Student: The target is the DNA polymerase III alpha subunit from Vibrionaceae, or possibly one domain of it: MKKQSANTVIVLDFETTGLSPNMGDRAIEIGAVKIENGQVVDQFQQLMNPGFRVSSFIEGYTGISNYMLADAQPCDVVMNDFADFIQATT

The starting binder is a nanobody: QVQLVETGGGLVQAGGSLRLSCAASGNIFGILFMGWFRQAPGKQRELVAAIIGGGSITYADSVKGRFTISRDNTKGSVYLQMNSLKPEDTAVYYCAALQKIGRKEYELYWGRGTQVTVSS

Co-folded model of the target and the binder:
């Protein structure tokens, strides 16, 4: 059983539709890198369906298409999976 | 490619202070993490302190209250102020940076290290 410790750091990386959540911008991909004892030991990467179509500008900028997002799980499901990645239990 | 250069190591008496500097150069776009690790002979490399891309700071429990990490965004530099040094802080201190190089691709870079020796 492994859990986050003093020698473990998790580095988050979100891709979004913009910088303004108050203007409806949403995260569309979460990335995370787990580093233990100075080594990358695990990685988490999932798309998140924002519940709306993103602009063609965002598709081009991010490389994440509406086709890809349509098959993705919603944010709350993905964030539950991410919590399991952080807390890794047997 | 990212190049990391550490400075500021040396020999110091217990209870003393040192300030480490790390300068990042090269293609520094996409750096998500910069921080300090240390490795004593025969031990695993361990995290000391880090600044994560959103500005969150983390410290190893063994250094909390004694060490302070900071960043100068205008220079691309990260600093470690080490106060109340103990003999068990003796190690080579490494600067590290994690860079996103692609959508699912990350690269971890290391400096060459700087020796910190704390005598009793």
């Amino acid at each position: 059983m492994k859990k986050q410790s003093a020698n473990t750091v998790i580095v988050l990386d979100f891709e979004t539709t913009g910088l303004s959540p108050n203007m409806g911008d949403r995260a569309i991909e979460i990335g995370a890198v787990k580093i233990e004892n100075g080594q990358v030991v695990d990685q988490f990467q999932q798309l998140m369906n924002p519940g709306f179509r993103v602009s063609s500008f965002i598709e081009g900028y991010t490389g994440i298409s509406n086709y890809m997002l349509a098959d993705a799980q919603p944010c709350d499901v993905v964030m539950n999976d991410f919590a399991d990645f952080i807390q890794a239990t047997t | 490619q990212v190049q990391l250069v550490e400075t500021g190591g040396g020999l110091v008496q217990a209870g003393g202070s040192l300030r480490l500097s790390c300068a990042a150069s090269g293609n520094i776009f996409g750096i998500l993490f910069m921080g300090w690790f240390r490795q004593a002979p025969g031990k695993q490399r361990e995290l000391v302190a880090a600044i994560i891309g959103g500005g969150s700071i983390t410290y190893a429990d063994s250094v909390k209250g004694r060490f302070t990490i900071s960043r100068d965004n205008t220079k691309g530099s990260v600093y470690l102020q080490m106060n109340s040094l103990k003999p068990e802080d003796t190690a080579v201190y490494y600067c590290a940076a994690l860079q996103k190089i692609g959508r699912k691709e990350y690269e971890l870079y290391w400096g060459r290290g700087t020796q910190v020796t704390v005598s009793s």

Tutor: Every structure and outcome here is a computed prediction, and none is a laboratory measurement.

Student: What does Tyr106→Leu do, numbering straight along each chain?

Tutor: Tyr106, in the binder's CDR3 loop, hydrogen-bonds to the target's Asp13 and Gln45 and rests against Val33 and Gln43. With leucine, the design is far inferior by the score. It has no reliable pose, perhaps because leucine offers neither the broad ring nor the hydroxyl.

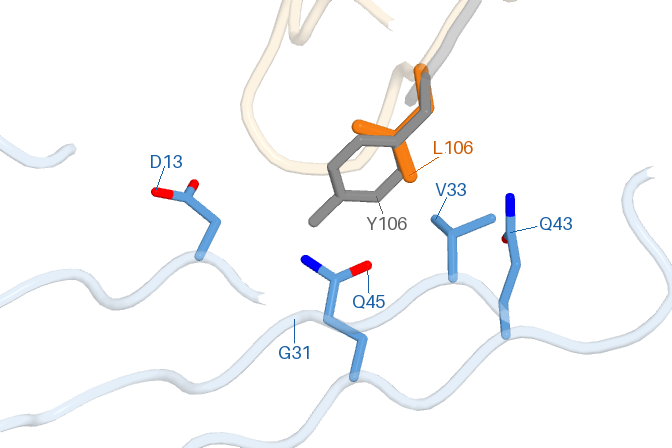
Tyr106→Leu near target Asp13, Val33, Gln43 and Gln45, with the old side chain gray, the new one orange and target residues blue. In every panel, a dashed line is a polar contact in that particular model; some don't hold up in repeat predictions, and the text doesn't count them.

Student: What about Leu32→Val in CDR1?

Tutor: Leu32 lies against the target's Val11 and Asp13. The score is essentially unchanged, so the start remains the running best. The shorter valine only grazes Asp13, while binder Leu108 picks up target Ile35. Leucine's full reach seems dispensable.

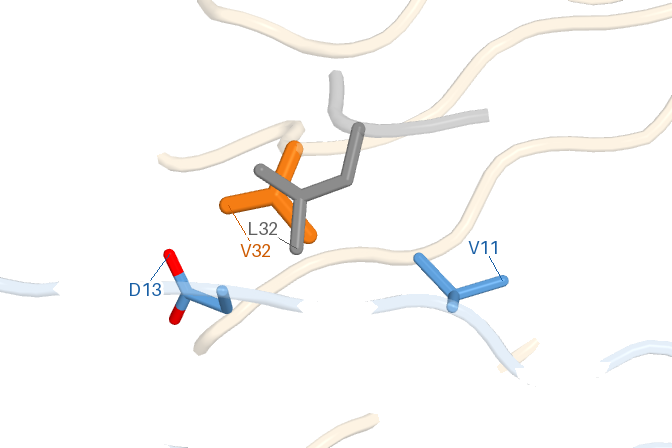
Leu32→Val beside target Val11 and Asp13.

Student: And Lys104→Tyr + Tyr106→Phe, both in CDR3?

Tutor: Lys104 makes a backbone hydrogen bond to target Gln43 and leans on Gln45, while Tyr106 bonds to Asp13 and Gln45. This pair is inferior by the score. Tyr104 keeps the lysine's contacts, and Phe106 still covers Val33 and Gln43 but loses both hydrogen bonds. Binder Lys100 and Arg103 also stop packing against Asp13 and Glu29, respectively, though Leu108 gains Ile35. The missing hydroxyl is a suspect, but this step cannot separate the swaps.

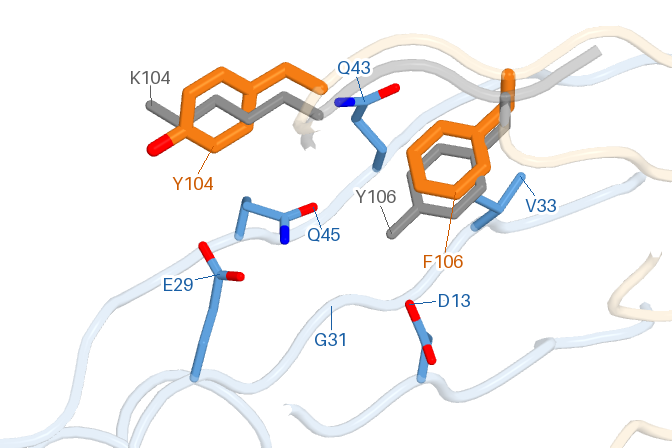
Lys104→Tyr + Tyr106→Phe with target Asp13, Glu29, Val33, Gln43 and Gln45.

Student: How does Tyr106→Glu fare?

Tutor: It replaces the ring over target Val33 and the hydroxyl that bonds to Asp13 and Gln45. By the score, it is inferior by a wide margin, and no dependable pose emerges. Besides losing the ring, it would probably put a negative charge beside the negative Asp13.

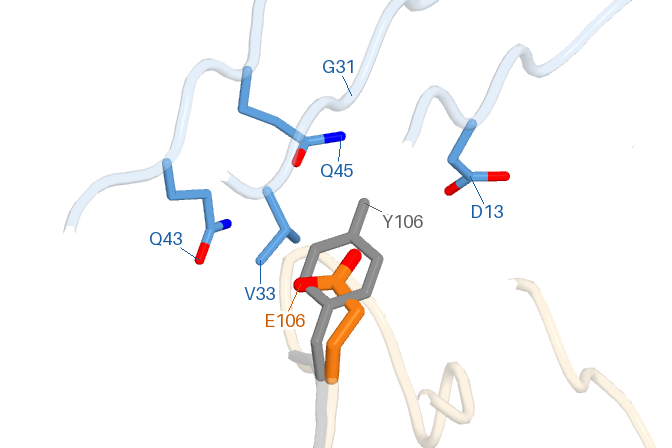
Tyr106→Glu laid onto the earlier design's pose, near target Asp13, Val33, Gln43 and Gln45.

Student: What happens with Leu32→His + Ile52→Phe?

Tutor: Leu32 contacts target Val11 and Asp13, and Ile52, in CDR2, just brushes Val9, Ile10 and Val11. The combination is greatly inferior by the score and cannot be placed with confidence. A polar histidine may sit poorly against Val11, or two larger side chains may crowd each other. Neither swap can be blamed individually.

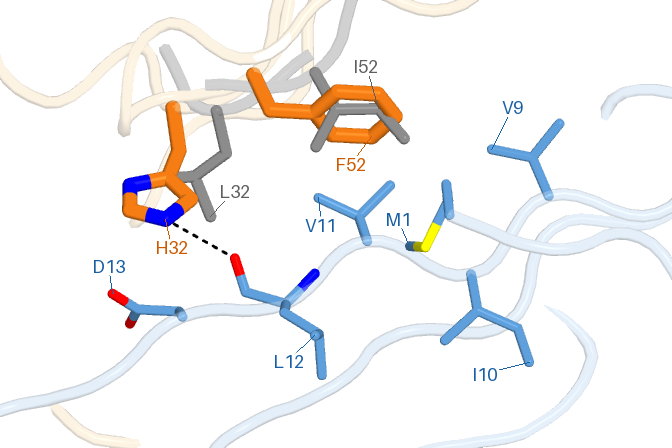
Leu32→His + Ile52→Phe along target Val9, Ile10, Val11 and Asp13.

Student: And Phe33→Arg + Tyr106→Arg?

Tutor: Phe33, in CDR1, covers target Val9 and Val11, and Tyr106 spans Asp13, Val33, Gln43 and Gln45. The result is far inferior by the score, with no trustworthy pose. Both rings sat on valines, which cannot compensate for burying a charge, so either arginine could be responsible.

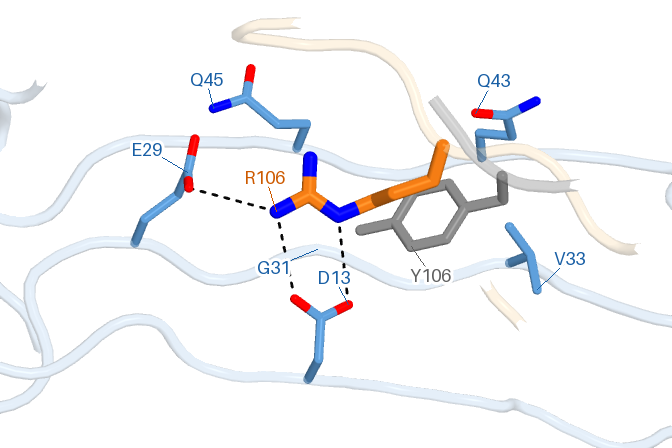
Tyr106→Arg among target Asp13, Glu29, Val33, Gln43 and Gln45.

Student: What does Tyr106→Phe do alone?

Tutor: It removes only the hydroxyl that bonds to target Asp13 and Gln45. That design is inferior by the score, though less severely than with leucine or glutamate. The ring still lies on Val33 and Gln43, but the hydrogen bonds are gone. The ring apparently holds the pose, and the hydroxyl adds a benefit of its own.

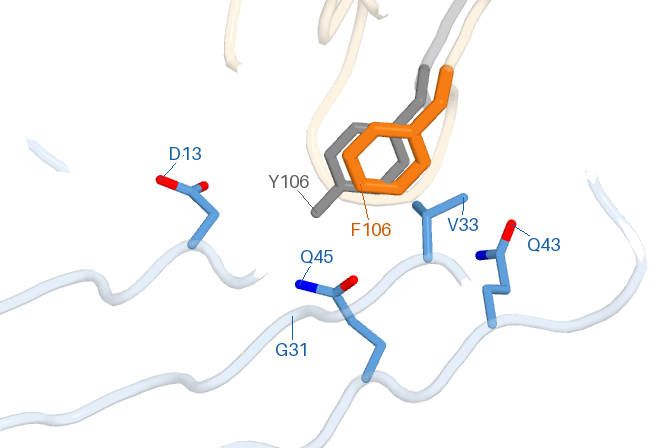
Tyr106→Phe facing target Asp13, Val33, Gln43 and Gln45.

Student: How about Lys104→Gly?

Tutor: Lys104 touches target Gln45 and bonds to Gln43 through its backbone. Glycine is superior by the score, and this design becomes the running best. The backbone bond survives, since it needs no side chain, while the Gln45 contact goes. Neighboring Arg103 gives up its backbone bond to Gln45 and settles against target Ile64. Glycine's flexibility may let the loop sit more comfortably, although the contacts alone do not explain the gain.

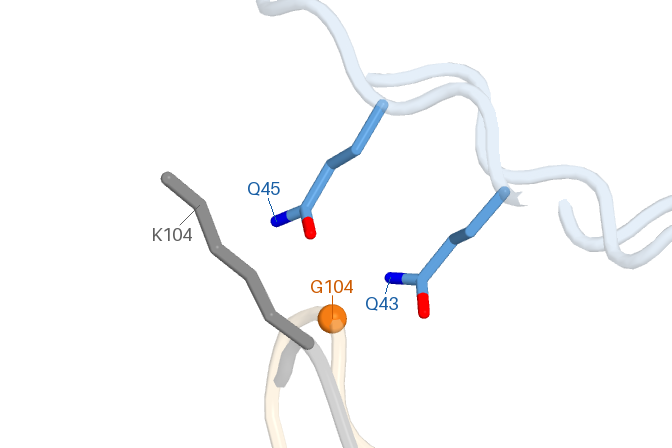
Lys104→Gly next to target Gln43 and Gln45.

Student: With Gly104 carried forward, what does Tyr106→Gln give?

Tutor: In the running best, Tyr106 hydrogen-bonds to target Asp13 and presses against Asp13, Val33 and Gln43. Glutamine proves far inferior by the score, leaving the pose uncertain. Its amide can form hydrogen bonds, but that seems insufficient without a flat ring.

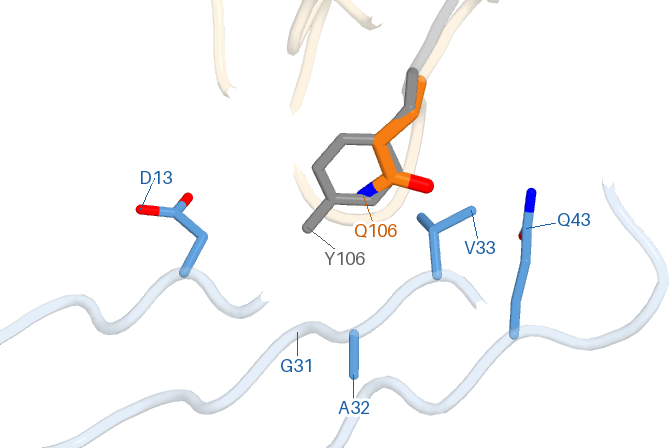
Tyr106→Gln near target Asp13, Val33 and Gln43.

Student: And Ile52→Leu?

Tutor: Ile52 now has only glancing contact with target Ile10 and Val11. The two designs are about level by the score, so isoleucine stays. Leucine merely skims Val11, suggesting that reshaping a side chain of the same size does little to close the gap.

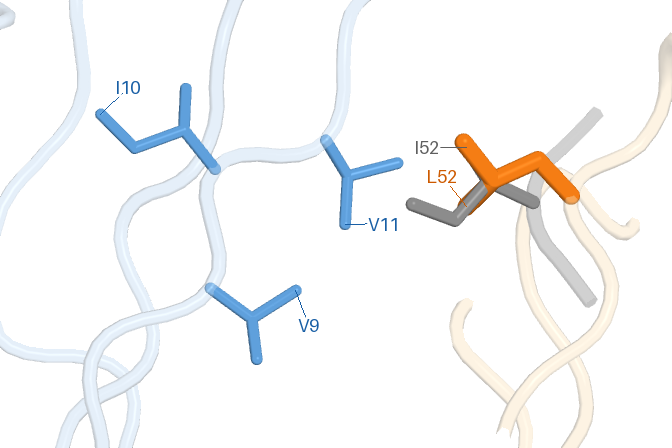
Ile52→Leu beside target Val9, Ile10 and Val11.

Student: What comes of Arg103→Lys in CDR3?

Tutor: Arg103 forms a salt bridge with target Glu29 and rests on Ile64. The lysine version is inferior by the score. It loses the bridge and only brushes Glu29, Gln45, Thr62 and Ile64. Positive charge alone seems inadequate, and arginine's longer reach and broad, flat tip probably matter.

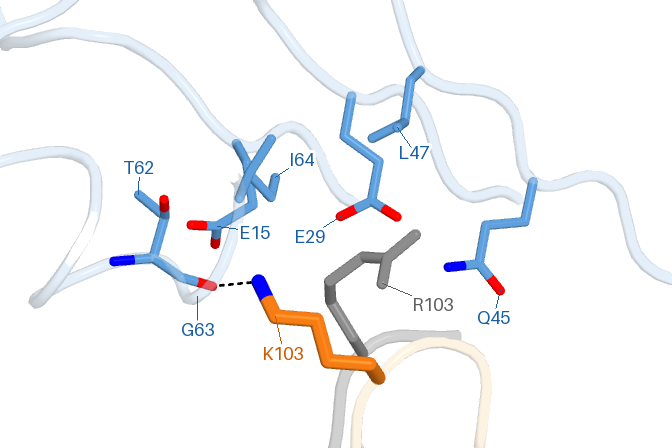
Arg103→Lys with target Glu29, Gln45, Thr62 and Ile64.

Student: How does Tyr106→Arg + Leu108→Pro turn out?

Tutor: Tyr106 engages target Asp13, Val33 and Gln43, and Leu108, further along CDR3, sits on Val40. By the score, the pair is far inferior, and no convincing pose is found. Losing the ring fits the other results at 106, but proline could also distort the backbone, so their shares are unknown.

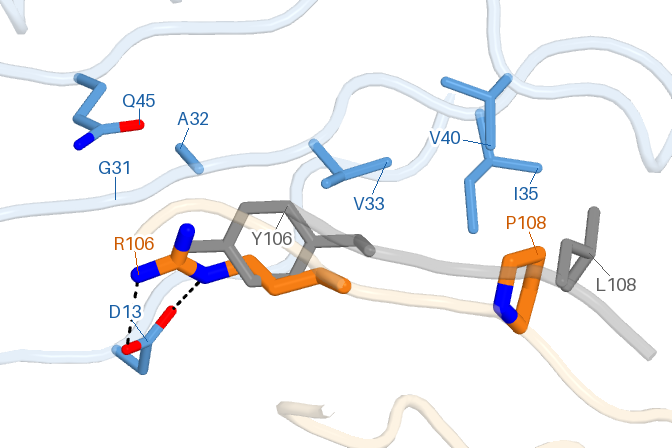
Tyr106→Arg + Leu108→Pro near target Asp13, Val33, Ile35 and Val40.

Student: What about Arg103→Phe?

Tutor: It replaces the side chain that pairs with target Glu29 and touches Ile64. This swap is inferior by the score. The ring lies against Glu29, Gln45 and Leu47, and binder Lys100 picks up a salt bridge to Glu29. These contacts apparently replace only part of what arginine supplies.

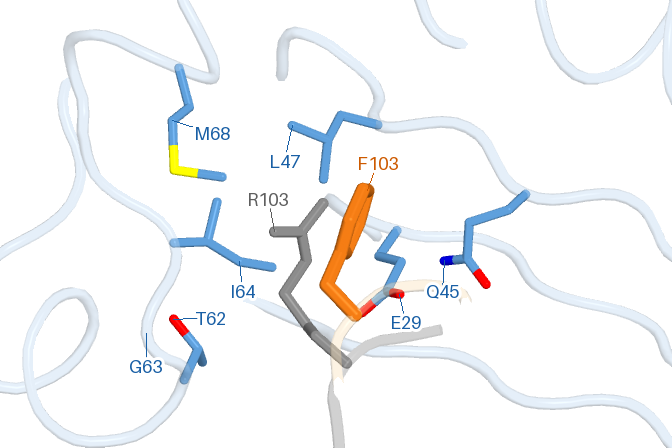
Arg103→Phe among target Glu29, Gln45, Leu47 and Ile64.

Student: And Arg103→Asn?

Tutor: Again the starting point is arginine's hold on target Glu29 and Ile64. Asparagine comes out far inferior by the score. It makes no lasting contact with the target, and Leu108 gaining Ile35 does not compensate. Lysine and phenylalanine at least reach the surface, which may explain their smaller losses.

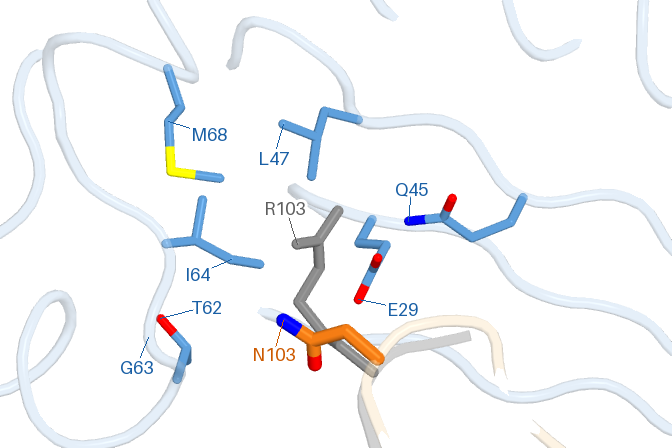
Arg103→Asn with target Glu29, Gln45 and Ile64.

Student: What happens with Phe33→Met + Ile52→Phe?

Tutor: Phe33 covers target Val9 and Val11, while Ile52 hardly reaches Ile10 and Val11. Together the swaps are superior by the score, and both join Gly104 in the running best. Met33 keeps Val11, Phe52 now lies on both valines, and Leu108 adds Ile35. The ring on this patch has effectively moved from CDR1 to CDR2, with flexible methionine perhaps making room. The credit belongs to the pair, especially as Phe52 also appeared in the much inferior design with His32 and Phe33.

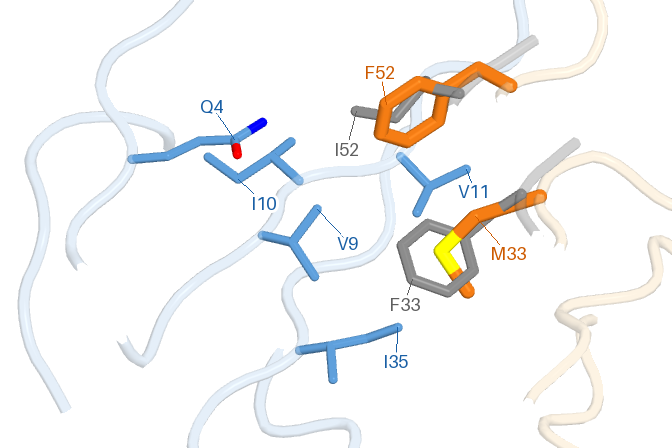
Phe33→Met + Ile52→Phe over target Val9, Ile10, Val11 and Ile35.

Student: What does Leu98→Gln do?

Tutor: Leu98, in CDR3, nestles against target Val11 and Val33. The glutamine design is greatly inferior by the score and lacks a reliable pose. Its polar amide would probably be buried against two valines whose side chains offer no hydrogen bonds.

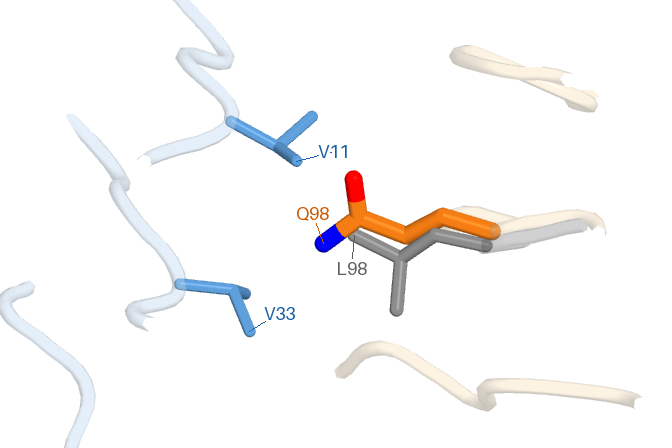
Leu98→Gln laid onto the earlier design's pose, beside target Val11 and Val33.

Student: Which design is best overall?

Tutor: The one carrying Phe33→Met + Ile52→Phe + Lys104→Gly. It is far superior to the start by the score, though its predicted interface is only moderately confident. Its sequence is: QVQLVETGGGLVQAGGSLRLSCAASGNIFGILMMGWFRQAPGKQRELVAAIFGGGSITYADSVKGRFTISRDNTKGSVYLQMNSLKPEDTAVYYCAALQKIGRGEYELYWGRGTQVTVSS

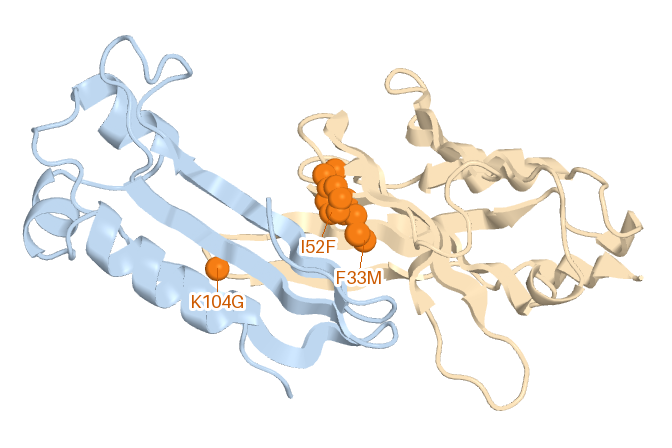
The whole final complex, with the target pale blue, the binder pale orange and the side chains that differ from the start as orange spheres.

Student: So what does this target want from a binder?

Tutor: The predictions favor nonpolar cover for the strands bearing target Val9, Val11 and Val33. Binder Leu98 and the Met33 and Phe52 pair supply it, with Leu108 on Ile35 and Val40, while position 32 accepts leucine or valine. Framework residues Phe37, Gln44, Leu47 and Trp110 also touch the target, but no step tests them.

At the polar side of that patch, the predictions favor tyrosine at binder position 106, with its ring on Val33 and Gln43 and its hydroxyl on Asp13. They favor arginine at 103 to reach Glu29, and glycine at 104, where the backbone makes the bond to Gln43. Binder Lys100 also pairs with Asp13, though it is never varied. The changes predicted to be most worth avoiding are losing the ring at 106, putting a short side chain like asparagine at 103, and placing polar or charged groups against the valines.